Researcher: The target is the RNA polymerase sigma factor 70 region 4 type 2 domain-containing protein from Acinetobacter: MNLNVEKQLWFSHVYQSQQSSLLSWFKHKLQHHHQSEDLSQEVFYRALKSDYCFEKIKEPQAWLMGIAKHVIIDYWRHQHVEHLYLDALAQLPEEYYPSAEYEVCIRETLYQVHLMLEKLPQRTAQVFLLSQLDGLTYRAISEKLDISEATVKRDMKQAFLACISLYNQTD

The starting minibinder is: NSDENRTFGLLVNKVAFEAKKKGDSEILKISLDALAALAKIFDDDDDGDDDDEQIDEKMEKVRETFFKNLRKALQ

Predicted complex (target, then binder):
């Protein structure tokens, strides 16, 4: 008896039984966007790579749906940042648009800001990211983190001053 | 526009990064001036301000100035 074979057969049956409904869920959430198929397959990839015990999973639909919710939240978060960035770039002259590698340029910019934010108190970095990546109002950030709006504003000030320091470095 | 104002900081960072990479000191200065103006919006001396709408109005002015200066620099 080969337990690895049993696990693979179990997963194959889960895939066959859940594939269509999971894809339909993504198509509904993404309004038939072309990436719905890729994201639904990402769910199965993450499930396969996880350290699951197939004998303990009594409701595979619920298990996959838990993973699917993480996948779609990650996708929307990624799209929100890229969308807002591209909208802002549309106001620039063409010579400052990203080249054919605009996705790499966006990630490089976020990486540089992230490195700067790592030098700041963790709350300060969190406030900046909630505002600039997640688009929360300053009142919503205050409520989410259970801090005063005055503290949120001080953290935003510190974050922008840190950005200035990032670009004033002599190299 | 509230959404444009809340993400404006990322745009200015992008322009600053590209200007520094290319050695464009005029565009870099415009970007650094915008970042300084953004930081000033949250200055303690102005903390009698107060709601998200008033902050958004100040950020919109910084954004308009930034694009005006950028267009002028690139003519």
């Amino acid at each position: 008896m080969n337990l690895n074979v049993e696990k693979q057969l179990w997963f194959s049956h889960v895939y066959q039984s859940q594939q269509s409904s999971l894809l339909s869920w993504f198509k509904h959430k993404l309004q038939h966007h072309h990436q719905s198929e890729d994201l639904s397959q990402e769910v199965f990839y993450r499930a396969l790579k996880s350290d699951y015990c197939f004998e303990k999973i009594k409701e595979p639909q619920a298990w996959l749906m838990g993973i699917a919710k993480h996948v779609i939240i990650d996708y929307w978060r990624h799209q929100h940042v890229e969308h807002l960035y591209l909208d802002a770039l549309a106001q620039l002259p063409e010579e400052y648009y990203p080249s054919a590698e605009y996705e790499v340029c966006i990630r490089e910019t976020l990486y540089q800001v992230h490195l700067m934010l790592e030098k700041l108190p963790q709350r300060t970095a969190q406030v900046f990211l909630l505002s600039q990546l997640d688009g929360l109002t300053y009142r919503a950030i205050s409520e989410k983190l259970d801090i005063s709006e005055a503290t949120v504003k001080r953290d935003m000030k510190q974050a922008f001053l840190a950005c200035i320091s990032l670009y004033n470095q002599t190299d | 526009n509230s959404d444009e104002n809340r993400t404006f900081g990322l745009l200015v960072n992008k322009v600053a990064f590209e200007a520094k990479k290319k050695g464009d000191s005029e565009i870099l200065k415009i970007s650094l001036d915008a970042l300084a103006a953004l930081a000033k919006i949250f200055d303690d001396d102005d903390d009698g301000d107060d709601d998200d709408e008033q902050i958004d109005e100040k950020m919109e002015k910084v954004r308009e100035t930034f694009f005006k200066n950028l267009r002028k620099a690139l003519q």

Modeller: All structures and binding changes here come from a model's prediction for each variant, not from measurement.

Researcher: What does T7Y/F17V do to the binder?

Modeller: It is predicted to be harmful. In the first helix, Y7 keeps threonine's contact with target L84, reaches H80 and hydrogen-bonds to the L133 backbone. But the smaller V17 loses target E108 and Q112, keeping only Y167, and binder L10 loses its backbone hydrogen bond to target Q132. Those losses may outweigh the gains.

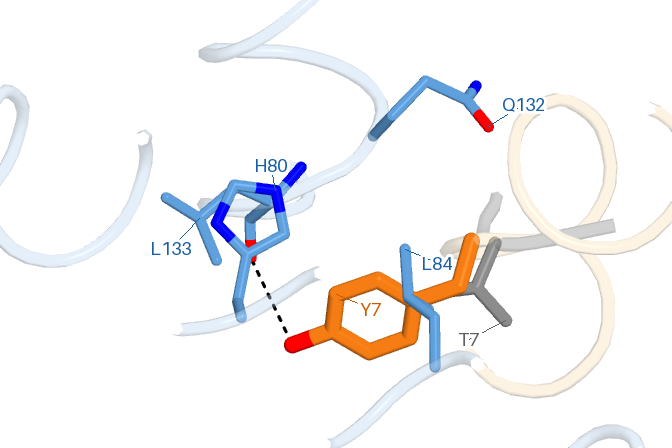
T7Y near target H80, L84, Q132 and L133, with the old side chain gray, the new one orange and target residues blue. Throughout, dashed lines are the polar contacts of just the one model drawn; the text counts only contacts that most of the models share.

Researcher: And L10Q/L11F/F42L?

Modeller: That scores far below the starting design, still the incumbent, and the model cannot place it reliably. Originally, L10 lies against target Q132, L11 against A88, L89 and L92, and F42 among Y138, K153, M156, K157 and F160. Altering these hydrophobic contacts together may be too disruptive.

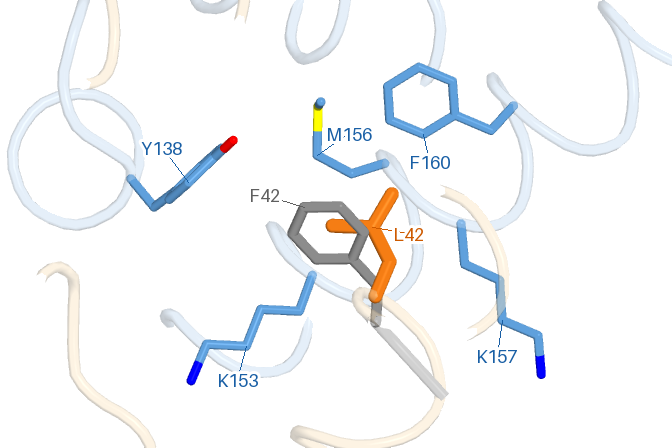
F42L, laid onto the earlier pose, with target Y138, K153, M156, K157 and F160.

Researcher: How about E4P/D50H?

Modeller: The calculation disfavors it. Position 4 only grazes target Q91 either way, while H50 loses the loop's backbone hydrogen bond to target K153. Binder R6 also loses its bond to target G135, perhaps because proline disturbs the nearby helix.

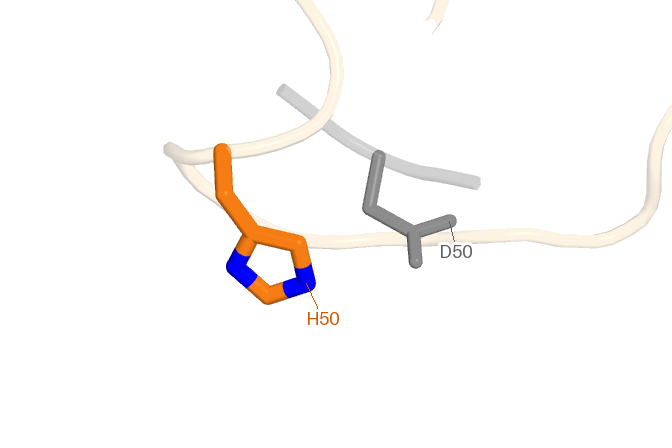
D50H, with the old binder laid onto the new pose and no target residue close enough to draw.

Researcher: What happens with K20P/L32F/M59L?

Modeller: It is expected to be a much weaker binder, with no dependable placement. Binder K20 normally hydrogen-bonds to the backbone of target Y167 and Q169, L32 meets I164 and Y167, and M59 skims Y138. Proline would remove those side-chain bonds and could bend the helix, though its effect isn't isolated.

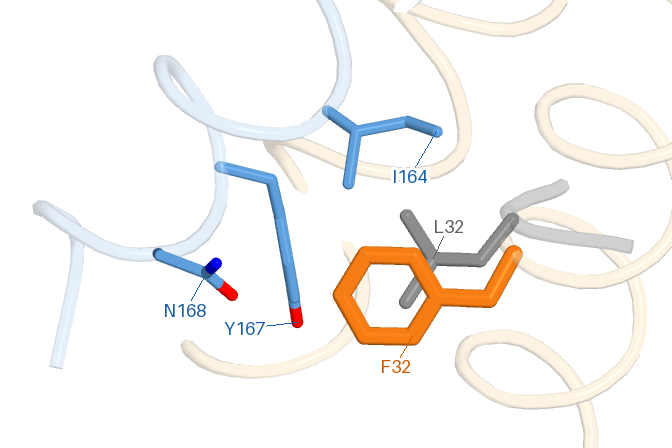
L32F beside target I164, Y167 and N168.

Researcher: And G9A/L11M/I55V?

Modeller: These are predicted to be strongly deleterious, leaving the docking uncertain. The incumbent's G9 backbone bonds to target Q132, where even a methyl group might crowd the fit. The other changes reshape L11's contact around target L92 and shorten I55, which rests against target Y138 and K153.

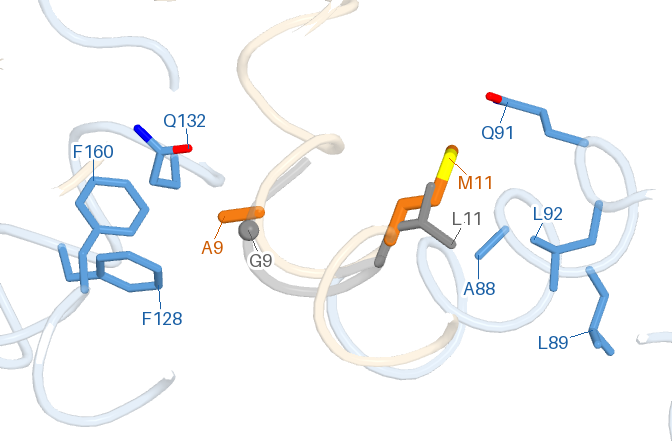
L11M and G9A near target A88, L89, L92, Q132 and F160.

Researcher: What of L35I/D50N/I55Y?

Modeller: It scores far below the incumbent, without a trustworthy complex. Binder L35 sits against target C163, I164 and Y167, while D50 and I55 meet K153. Different branching at 35 or a bulky ring at 55 could spoil the fit.

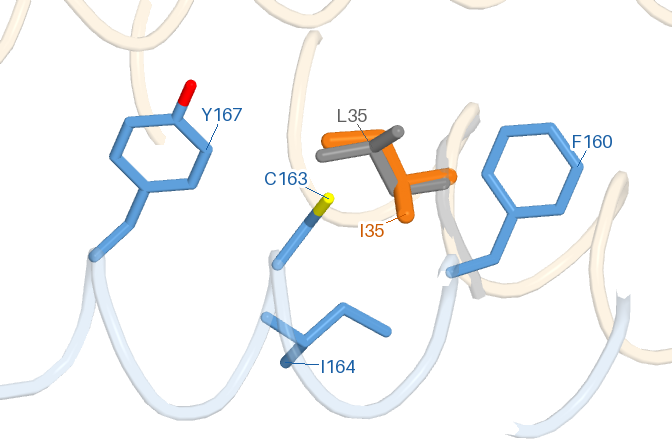
L35I with target F160, C163, I164 and Y167.

Researcher: How does D24T/D44V/L74Q fare?

Modeller: The calculation strongly disfavors it and finds no convincing arrangement. The two loop aspartates hardly reach the target, but L74, in the third helix, covers target P93 and Y96. Polar glutamine may suit those rings poorly, or the loop changes may affect folding.

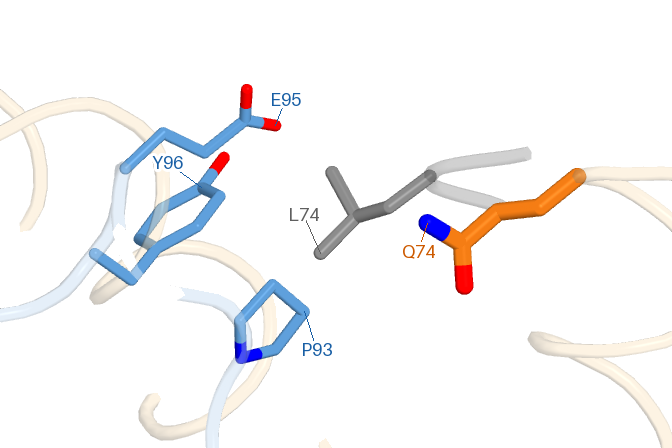
L74Q, laid onto the earlier pose, with target P93, E95 and Y96.

Researcher: And F8K/L28E/F67H?

Modeller: That is predicted to be very harmful. E28 gains a hydrogen bond to target Y167, H67 trades target Q91 for A88 while keeping L92, and position 8 still only brushes target Q132. These contacts don't explain so large a drop; polar replacements may destabilize the binder's own core.

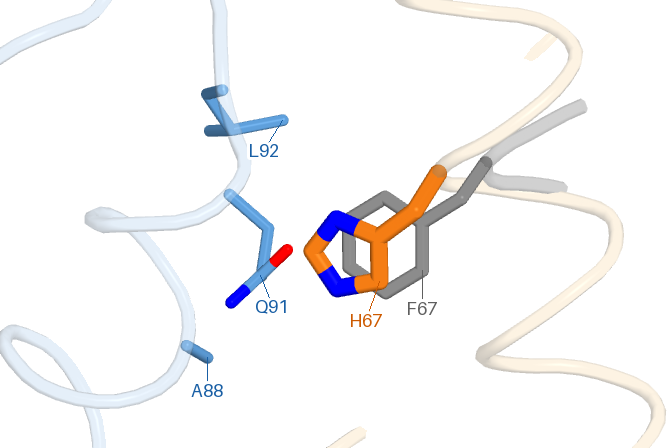
F67H beside target A88, Q91 and L92.

Researcher: What about D3R/E4R/N13M?

Modeller: It is expected to be a stronger binder and becomes the incumbent. M13 gives up asparagine's side-chain hydrogen bond to target Y167 but keeps the backbone bond and the contacts with V113, C163 and Y167, a largely nonpolar patch that plausibly prefers methionine. R3 newly approaches target D134, an opposite charge, while R4 stays marginal. Their separate contributions are unknown.

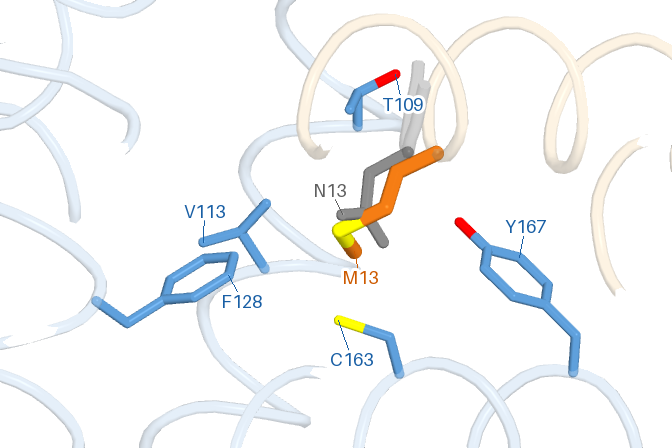
N13M among target T109, V113, F128, C163 and Y167.

Researcher: From there, L35K/D52V/L74G?

Modeller: The prediction is strongly deleterious, and the binding position is unresolved. Lysine brings charge to target C163 and I164, and glycine removes the side chain touching target Y96. Valine replaces D52, which hydrogen-bonds to the backbone of target Y138 and R139. Any of these could be costly.

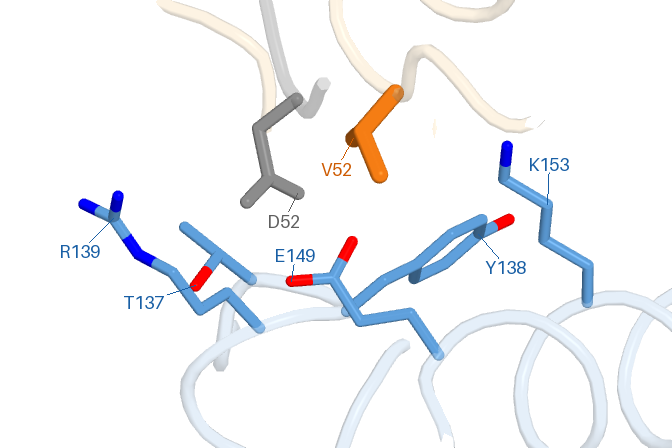
D52V near target T137, Y138, R139 and K153.

Researcher: And G9N/L11V/I55K?

Modeller: This scores far below the incumbent and cannot be docked with confidence. Asparagine may crowd target Q132, valine may fall short of L92, and lysine places a like charge beside K153. The same positions changed together before, so they remain hard to separate.

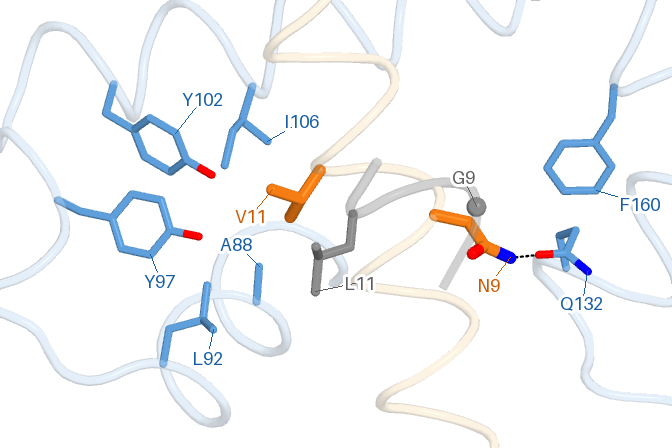
L11V and G9N near target A88, L92, Q132 and F160.

Researcher: What does A36I/F42Y give?

Modeller: A weaker binder is expected. I36 sits more fully against target I164, and Y42 keeps phenylalanine's neighbors while hydrogen-bonding to target Y138. However, binder L10, K14 and I55 lose contact with target Y85, L89 and K153, respectively, suggesting that the added bulk shifts the fit.

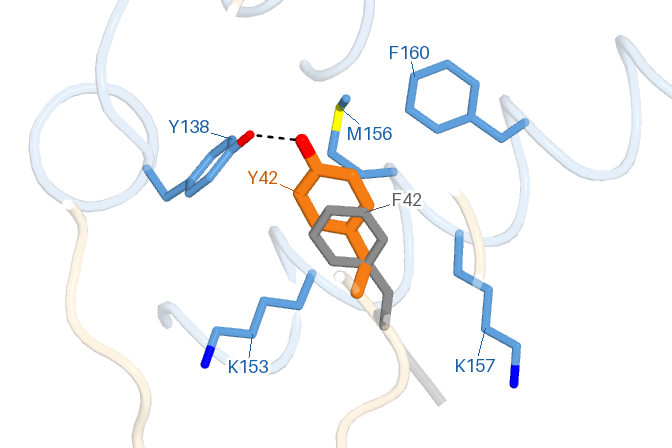
F42Y among target Y138, K153, M156, K157 and F160.

Researcher: And F42N/D49E?

Modeller: That is predicted to be neutral, so the incumbent stays. N42 loses target F160 but hydrogen-bonds to Y138, while E49 loses aspartate's faint contact with target K153. Binder D52 gains a bond to target T137 as D50 loses its bond to K153. The gains and losses may cancel.

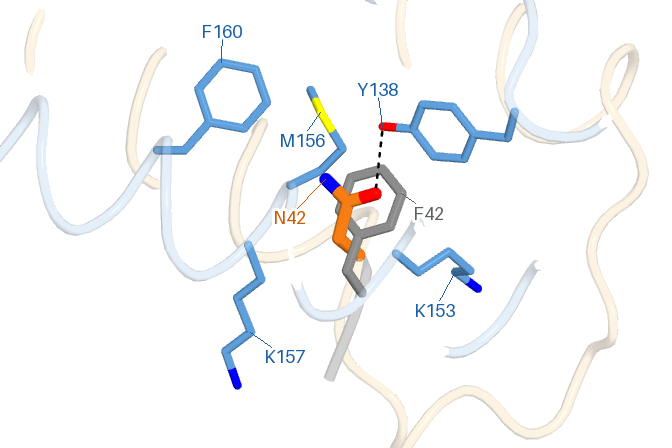
F42N with target Y138, K153, M156, K157 and F160.

Researcher: How about K14Q/L35F?

Modeller: The calculation favors it, and it takes over as incumbent. K14 touched target L89 and C105 and bonded to the Y96 backbone; Q14 instead hydrogen-bonds to Y85 and T109. F35 keeps target C163 and I164 and reaches Y167, which leucine no longer touched. Removing a charge from the interface and filling that hydrophobic patch could both help.

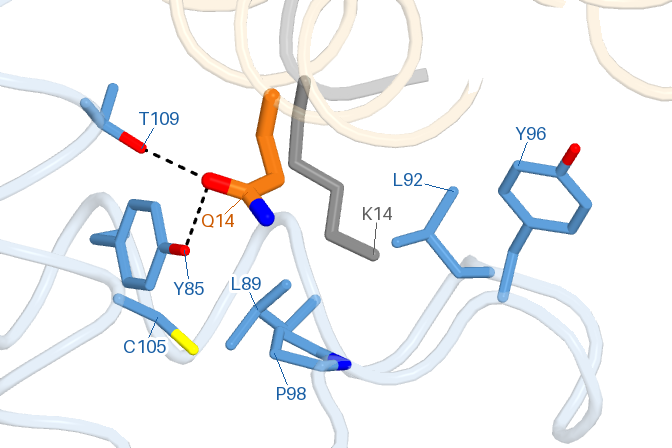
K14Q near target Y85, L89, Y96, C105 and T109.

Researcher: Then Q14F/D44P?

Modeller: It is predicted to be harmless, without displacing the incumbent. F14 still lies against target Y85 but loses the hydrogen bonds to Y85 and T109, so those appear dispensable. In the loop, position 44 merely swaps a glancing contact with target R154 for one with K157.

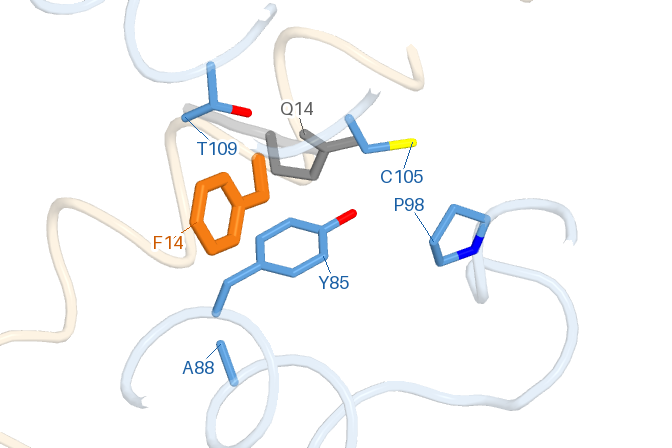
Q14F near target Y85, A88, C105 and T109.

Researcher: And L38K/D49N?

Modeller: It scores below the incumbent. K38 still meets target F160, but a charged side chain probably suits that ring less well than leucine, and N49 drifts from target K153. Binder D45 gains a salt bridge to K153, yet R6 loses contact with target T137 and Y138, and L10 loses its bond to Q132.

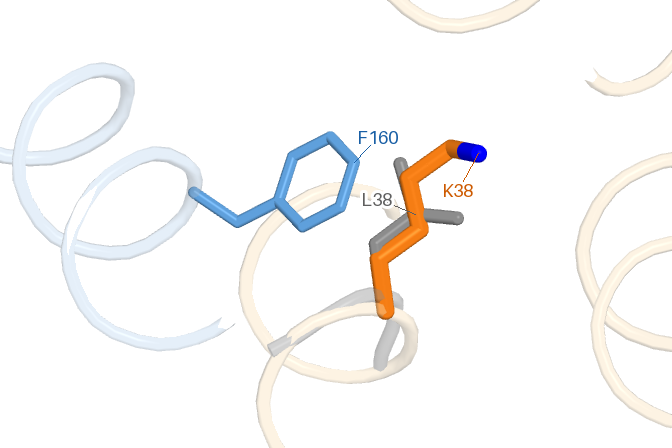
L38K against target F160.

Researcher: What about D24E/F42M/L70R?

Modeller: The predicted effect is neutral, and the incumbent stands. M42 reaches the same target residues as phenylalanine, plausibly because it is long and flexible. E24 loses a faint contact with target Y96, while R70 leaves P93 and only skims Y96, apparently at little cost.

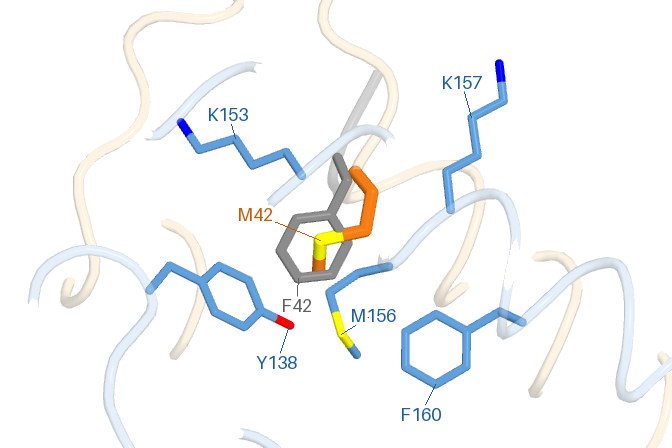
F42M among target Y138, K153, M156, K157 and F160.

Researcher: Which design comes out best?

Modeller: The one carrying D3R/E4R/N13M/K14Q/L35F, which scores far above the start and has a confidently predicted interface: NSRRNRTFGLLVMQVAFEAKKKGDSEILKISLDAFAALAKIFDDDDDGDDDDEQIDEKMEKVRETFFKNLRKALQ

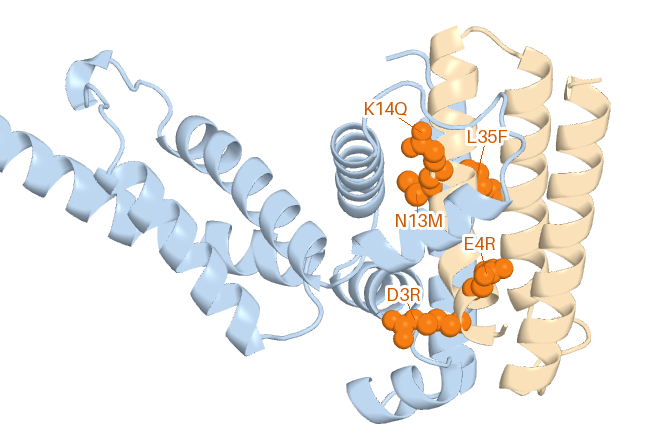
The final complex, with the target pale blue, the binder pale orange and changed side chains as orange spheres.

Researcher: What does this target want from a binder?

Modeller: The predictions favor hydrophobic coverage held in place by hydrogen bonds, many involving backbone. On the first helix, that means methionine at 13 against target V113 and C163, leucine at 11 against A88 and L92, and phenylalanine at 17 against E108 and Q112. Uncharged glutamine or phenylalanine at 14 suits target Y85, and arginine at 3 lies by D134. Binder R6, G9 and L10 bond to the target around Q132, and K20 to the Y167 and Q169 backbone.

On the second helix, the predictions favor phenylalanine at 35 against target C163, I164 and Y167, with leucine at 38 against F160. Position 42 has many neighbors but tolerates methionine or asparagine in the combinations tried. On the third, D52 bonds to the target's Y138 and R139 backbone, I55 meets Y138 and K153, and F67 and L74 cover the stretch from Q91 to Y96.

The calculation disfavors variants with proline in the first helix, a side chain at 9, charge at 35 or 38, or polar replacements at 67 and 74. Since changes always come in groups, these position-by-position preferences remain inferences.